User: How does a small binder grip a greasy patch of helix that is ringed by negative charge? The target is a bacterial toxin, or possibly one domain of it, and the binder is a helical miniprotein of 64 residues.

Target sequence: MARVTRRPEAEADILEIWLYIADDSVVEADRWIDRLDERLALWATQPKMGRARDELSPGIRSLPFGRYVVFFEPLPDGIDVVRVLHGSQDIDEQFQ

Starting binder: SEKSDARRRVRFFARGIENQRKIVEYFREHGASPEKIENAERKLDRYEEAYEEVVREAEEIERQ

Backbone model:
């Protein structure tokens, strides 16, 4: 099975998004997590998918997930999730 | 199940709090600005408050 790991900042990003959605619906927040986990597992089997984002940090790639963008590094056996940001955020500022 | 979902939420928050403590510690150790440290600490406080509520709700579900 391909690995999915998450950096501390990505874990914090995910919790923030859960809280945002749960303000309206805890059930939908849980579903969002489930869908993200399923998508990350799929991407881990094809870790060179997505757009190269070396201008942010060497080796970083991104893929869209609904209103969010998932930033990750390929691993030999999967992916390491670096950040999960809303598509409207200033991405350059968030990486700095 | 409702009980299973509630337990998963408890574990999710517990992990998130542990993770946010690491972020706060990292900022303190590496001389981040006072504003950045305060912001990270406010996030930790919010997560801990939400955790208390998530645990309370899980306990209520267990009684049902």

Expert: It has to cover nonpolar side chains without stranding the nearby carboxylates away from water or a partner. All structures and binding outcomes here are computed, not measured.

At the start, the binder's first helix sets F12 and F13 against the patch around target L15 and W18, while its R8, R9 and R15 pair with target D34, D30 and E11. From the second helix, binder R46 and Y47 reach target E16.

User: Rate the binder mutations R8N/F13Y as positive, negative or null for predicted affinity.

Expert: Strongly negative, by prediction. Binder R8 forms a salt bridge with target D34, and F13 lies against target L15, W18 and L19. The variant removes that charge and brings a hydroxyl to a nonpolar surface. Either could hurt, but no reliable bound arrangement emerges to inspect. The start remains the incumbent, meaning the best design so far.

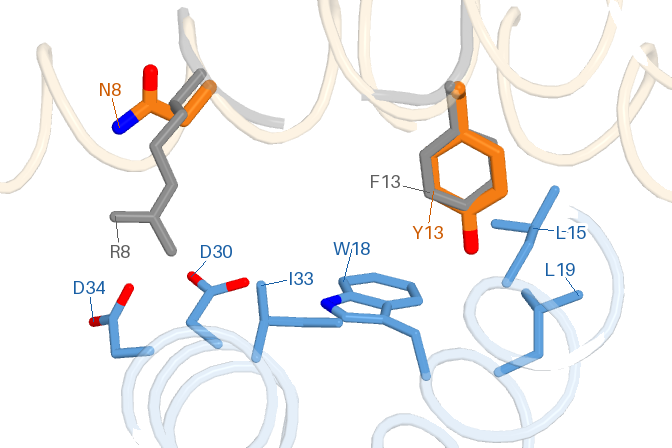
R8N/F13Y overlaid on the earlier pose near target L15, W18, L19 and D34, with old side chains gray, new ones orange and target residues blue. In every panel, a dashed line is a polar contact in that particular model; the description keeps to bonds found in a majority of the models.

User: Is the F13Y/Y47R variant predicted to bind less well than the incumbent?

Expert: Yes, much weaker binding is predicted. Binder Y47 rests on target L15, E16 and L19 and hydrogen-bonds to E16. Arginine could in principle pair with that acid, but it gives up the ring covering the leucines. The variant has no dependable placement, and the two mutations' effects cannot be separated.

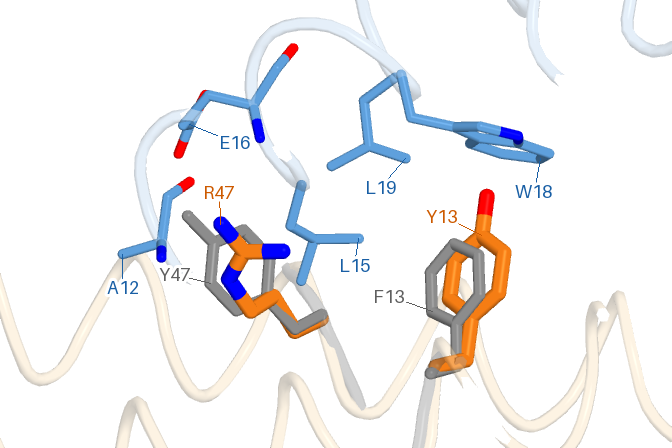
F13Y/Y47R overlaid on the earlier pose beside target L15, E16, W18 and L19.

User: Characterise the effect of N19M/E48Q on binding.

Expert: Favourable: predicted binding improves, and this becomes the incumbent. Binder M19 touches target P8 and E11 as the asparagine does, and a less polar side chain may suit the proline ring better. Binder position 48 has no lasting contact either way, though losing its negative charge could help near an acidic target. Elsewhere, binder I23 gains contact with target E9, and Y47 stops packing against target E16 but keeps the hydrogen bond. Neither mutation can take sole credit.

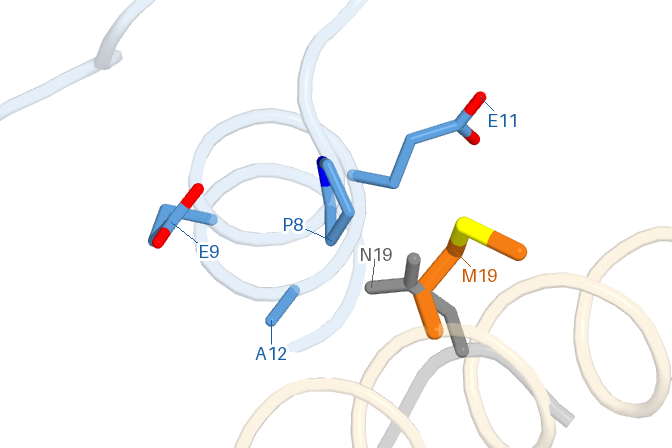
N19M beside target P8, E9, E11 and A12.

User: Characterise the binding outcome of R9D/Y47F.

Expert: Greatly impaired binding is predicted. Binder R9 lies along target W18 and V26 and pairs with D30, so aspartate would face a like charge. Phenylalanine at binder position 47 keeps the ring but cannot hydrogen-bond to target E16. The charge reversal looks harsher, though that is inference, with no trustworthy complex to check.

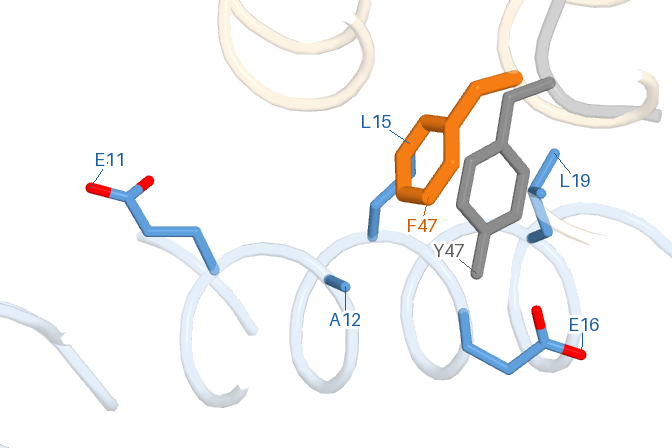
Y47F overlaid on the earlier pose near target A12, L15, E16 and L19.

User: Is F13Y/I17M positive, negative or null for modelled affinity?

Expert: Very negative, the prediction says, and the binder's placement becomes uncertain. Binder I17 only grazes target L15, whereas F13 sits squarely on the nonpolar patch. F13Y fares badly with different companions, which suggests that its hydroxyl is costly to bury, although I17M may contribute.

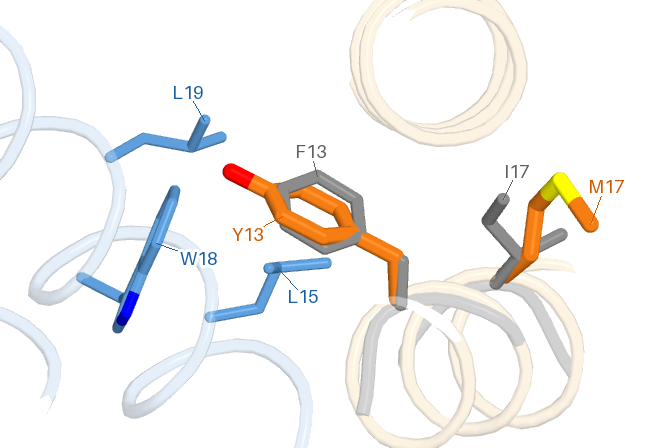
F13Y/I17M overlaid on the earlier pose against target L15, W18 and L19.

User: Is weaker binding predicted for Y47H?

Expert: Yes, far weaker binding is expected, and here a single mutation is responsible. The incumbent's tyrosine covers target L15 and L19 while hydrogen-bonding to E16; histidine yields no convincing complex. Its smaller, more polar ring can also form hydrogen bonds, but probably shields the leucines poorly.

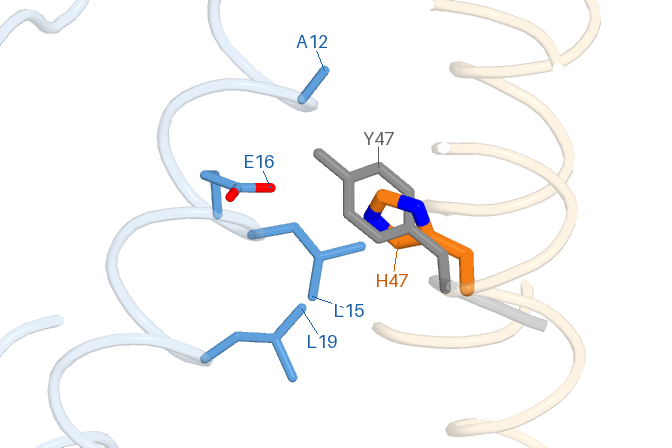
Y47H overlaid on the earlier pose near target A12, L15, E16 and L19.

User: What is the effect of I23V/R46Q on binding?

Expert: Unfavourable: modelled binding suffers heavily. Valine trims a side chain that touches target P8 and E9, and glutamine removes the charge that binder R46 offers target E16. Both are modest chemical changes, yet together they leave no well-defined binding mode. Which matters more is unresolved.

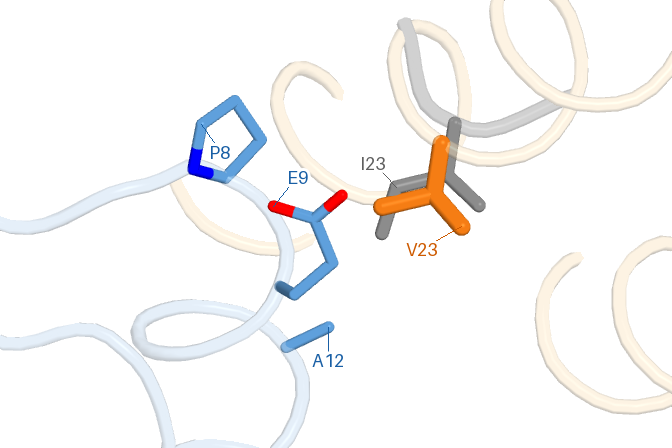
I23V beside target P8, E9 and A12.

User: And the binding outcome of F12I/M19V?

Expert: Severely impaired, as computed. Binder F12 nestles among target I14, L15, W18 and I33, while M19 meets target P8 and E11. Both replacements are shorter and branch close to the backbone, which may cost reach and helix stability. The new contacts cannot be read reliably, so losing the aromatic ring is only the leading suspect.

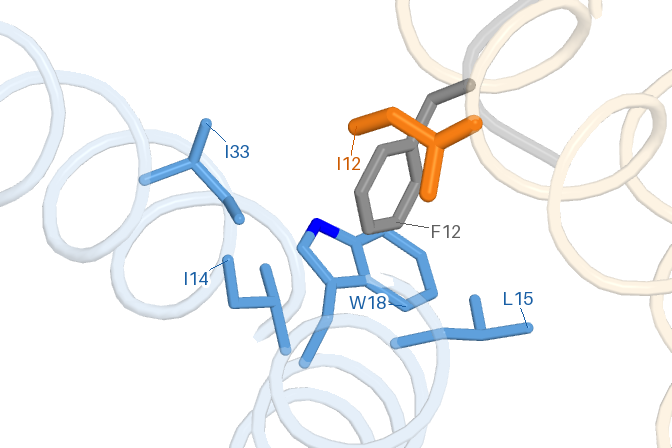
F12I among target I14, L15, W18 and I33.

User: Rate R15D/A50V for computed affinity.

Expert: Strongly negative in the prediction. Binder R15 packs against target E11 and forms a salt bridge with it, whereas aspartate makes no persistent contact. Binder V50 does settle onto target L19, which alanine only brushes, and Y47 regains packing with target E16. However, binder D5 now lies near the like charge of target D30. The electrostatic losses appear to outweigh any added packing.

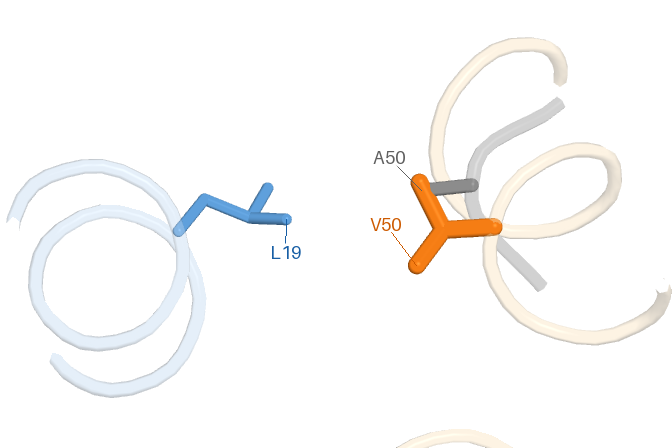
A50V beside target L19.

User: Is F13Y/A50Y predicted to bind less well than the incumbent?

Expert: Yes, much poorer binding is expected. Binder F13 and A50 both border target L19, the alanine only lightly. Tyrosines at both positions could crowd that leucine and add hydroxyls where water is scarce, although the complex is too uncertain to confirm it.

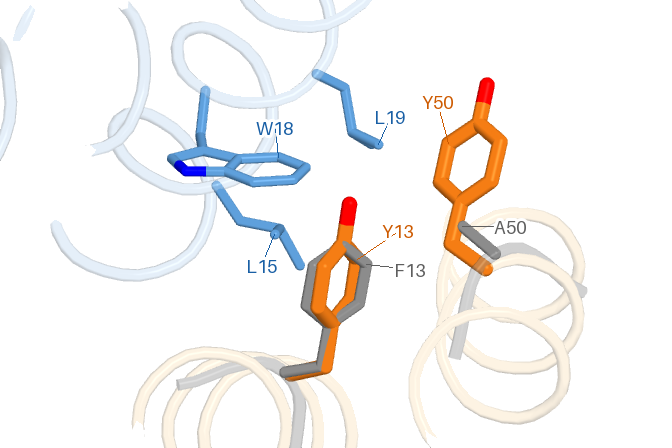
F13Y/A50Y overlaid on the earlier pose near target L15, W18 and L19.

User: Characterise the effect of R8E/R9P.

Expert: Very unfavourable: predicted binding falls steeply, with no credible docked arrangement. The binder's arginines pair with target D34 and D30, and R9 also leans on target W18 and V26. Glutamate reverses one charge, while proline removes the other and may distort the first helix.

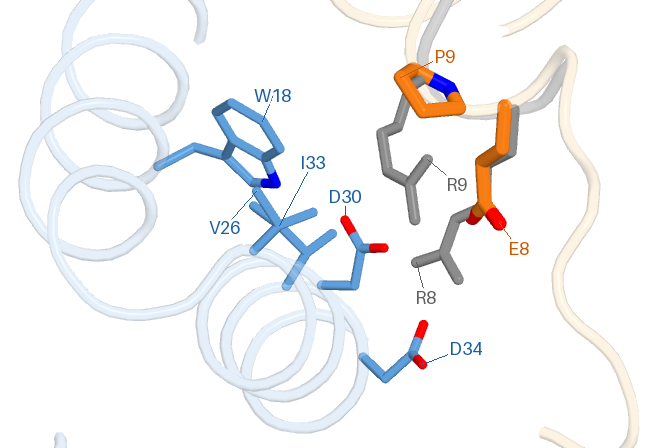
R8E/R9P overlaid on the earlier pose near target W18, V26, D30 and D34.

User: Characterise the binding outcome of D45A/Y47F.

Expert: Improved binding is predicted, so both mutations join N19M/E48Q in the incumbent. Binder F47 gives up the hydrogen bond but packs against target A12 and E16 as well as L15 and L19. Binder K43 gains a salt bridge to target E16, plausibly replacing the hydroxyl as its partner.

Binder position 45 has no stable target contact before or after, though alanine removes a negative charge and favours a helix, so credit stays with the pair. The result also points to R9D as the likelier culprit in R9D/Y47F.

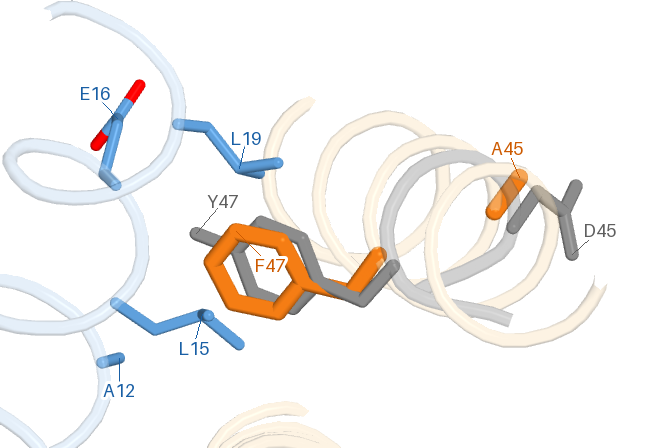
D45A/Y47F with target A12, L15, E16 and L19.

User: Positive, negative or null for F47W?

Expert: Negative by a wide predicted margin. The binder's phenylalanine fits against target A12, L15, E16 and L19, while tryptophan leaves the binder without a clear placement. The larger ring is presumably too bulky or differently shaped for this spot, so being aromatic is not enough.

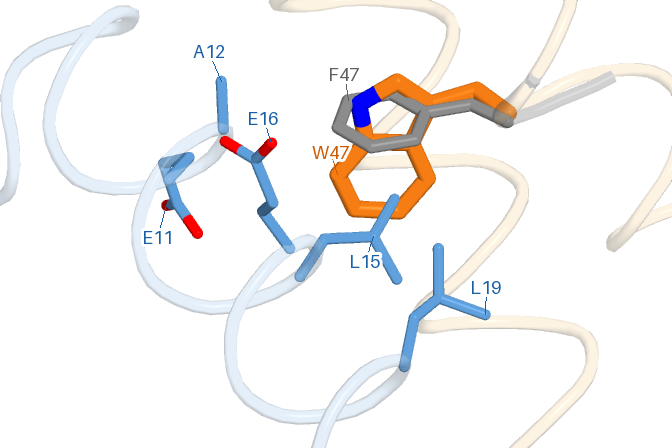
F47W overlaid on the earlier pose beside target A12, L15, E16 and L19.

User: Is R8P/F12Y expected to weaken binding?

Expert: Yes, a large loss is predicted. Proline removes the salt bridge to target D34 and may disturb the binder's helix. Tyrosine adds a hydroxyl where binder F12 meets target I14, L15, W18 and I33. No dependable complex results, and either mutation could account for that.

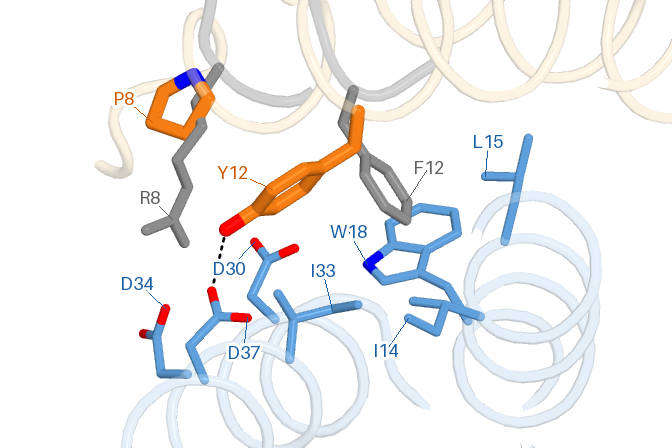
R8P/F12Y near target I14, L15, W18, I33 and D34.

User: How does F12L/F47H affect binding?

Expert: Unfavourably: computed binding suffers greatly, and the bound geometry is unresolved. Both binder phenylalanines touch target L15 and its neighbours. Leucine stays nonpolar but lacks the broad ring face, and histidine adds polarity. Since histidine at position 47 is already damaging alone, this says little about leucine at 12.

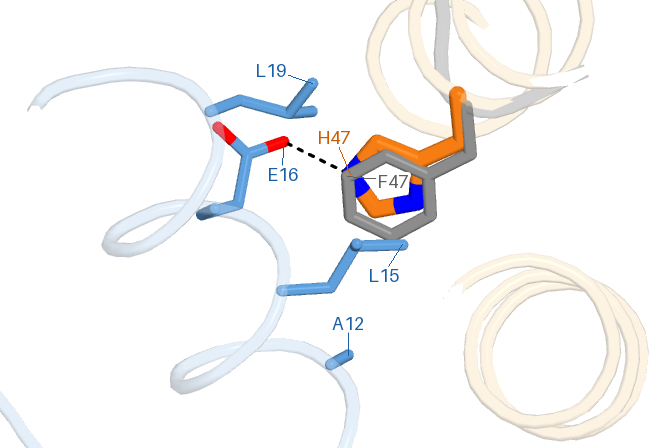
F47H beside target A12, L15, E16 and L19.

User: What is the binding outcome of R21K?

Expert: Essentially unchanged binding is predicted. Neither side chain at this first-helix position holds a contact with the target, and the positive charge is preserved. The incumbent keeps R21.

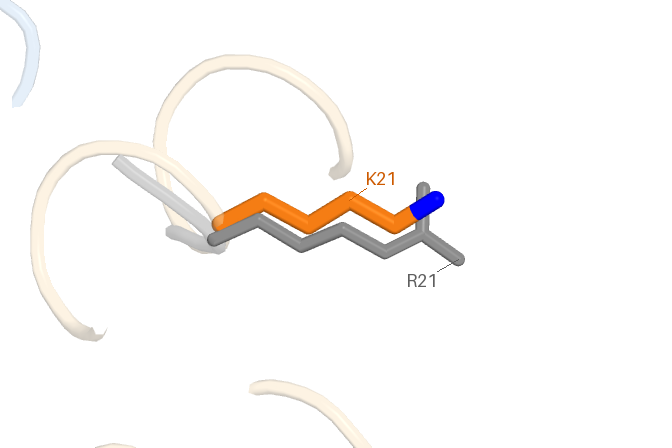
R21K, with no target residue near enough to be drawn.

User: Rate M19A as positive, negative or null for modelled affinity.

Expert: Positive, according to the prediction, and it is carried forward. Binder A19 still touches target P8 and E11, while R9 loses its contact with target V26, so the contacts do not explain the gain. Alanine may stabilise the helix or allow a closer fit. Methionine's length seems unnecessary, and both residues favour helices more than asparagine or valine does.

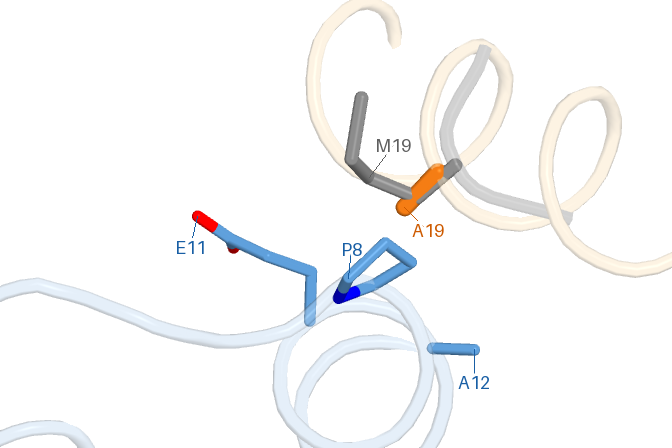
M19A beside target P8, E11 and A12.

User: Which design comes out best, and what does this target want from a binder?

Expert: The best carries N19A/D45A/Y47F/E48Q. It is predicted to bind far better than the start, with a confidently modelled interface.

Final binder: SEKSDARRRVRFFARGIEAQRKIVEYFREHGASPEKIENAERKLARFQEAYEEVVREAEEIERQ

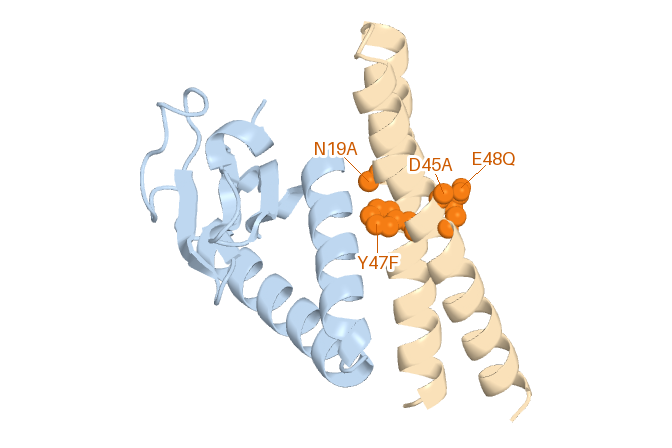
The whole final complex, with the target pale blue, the binder pale orange and side chains that differ from the start as orange spheres.

The predictions favour a core of phenylalanines around target L15. Binder F12 extends to target I14, W18 and I33, F13 to target W18 and L19, and F47 to target A12, E16 and L19. The evidence is cleanest at position 47, where histidine and tryptophan each hurt alone. Every variant altering binder F12 or F13 also fares badly, though always with a second mutation present.

Around that core, they favour positive side chains facing the acids: binder R8 with target D34, R9 with D30, R15 with E11, and both K43 and R46 with E16. Near target P8, a small, helix-friendly alanine suits binder position 19, with binder K22 and I23 packing alongside.

They argue against adding polarity or bulk to the core rings, neutralising or reversing the surrounding positive charges, and placing proline in the first helix.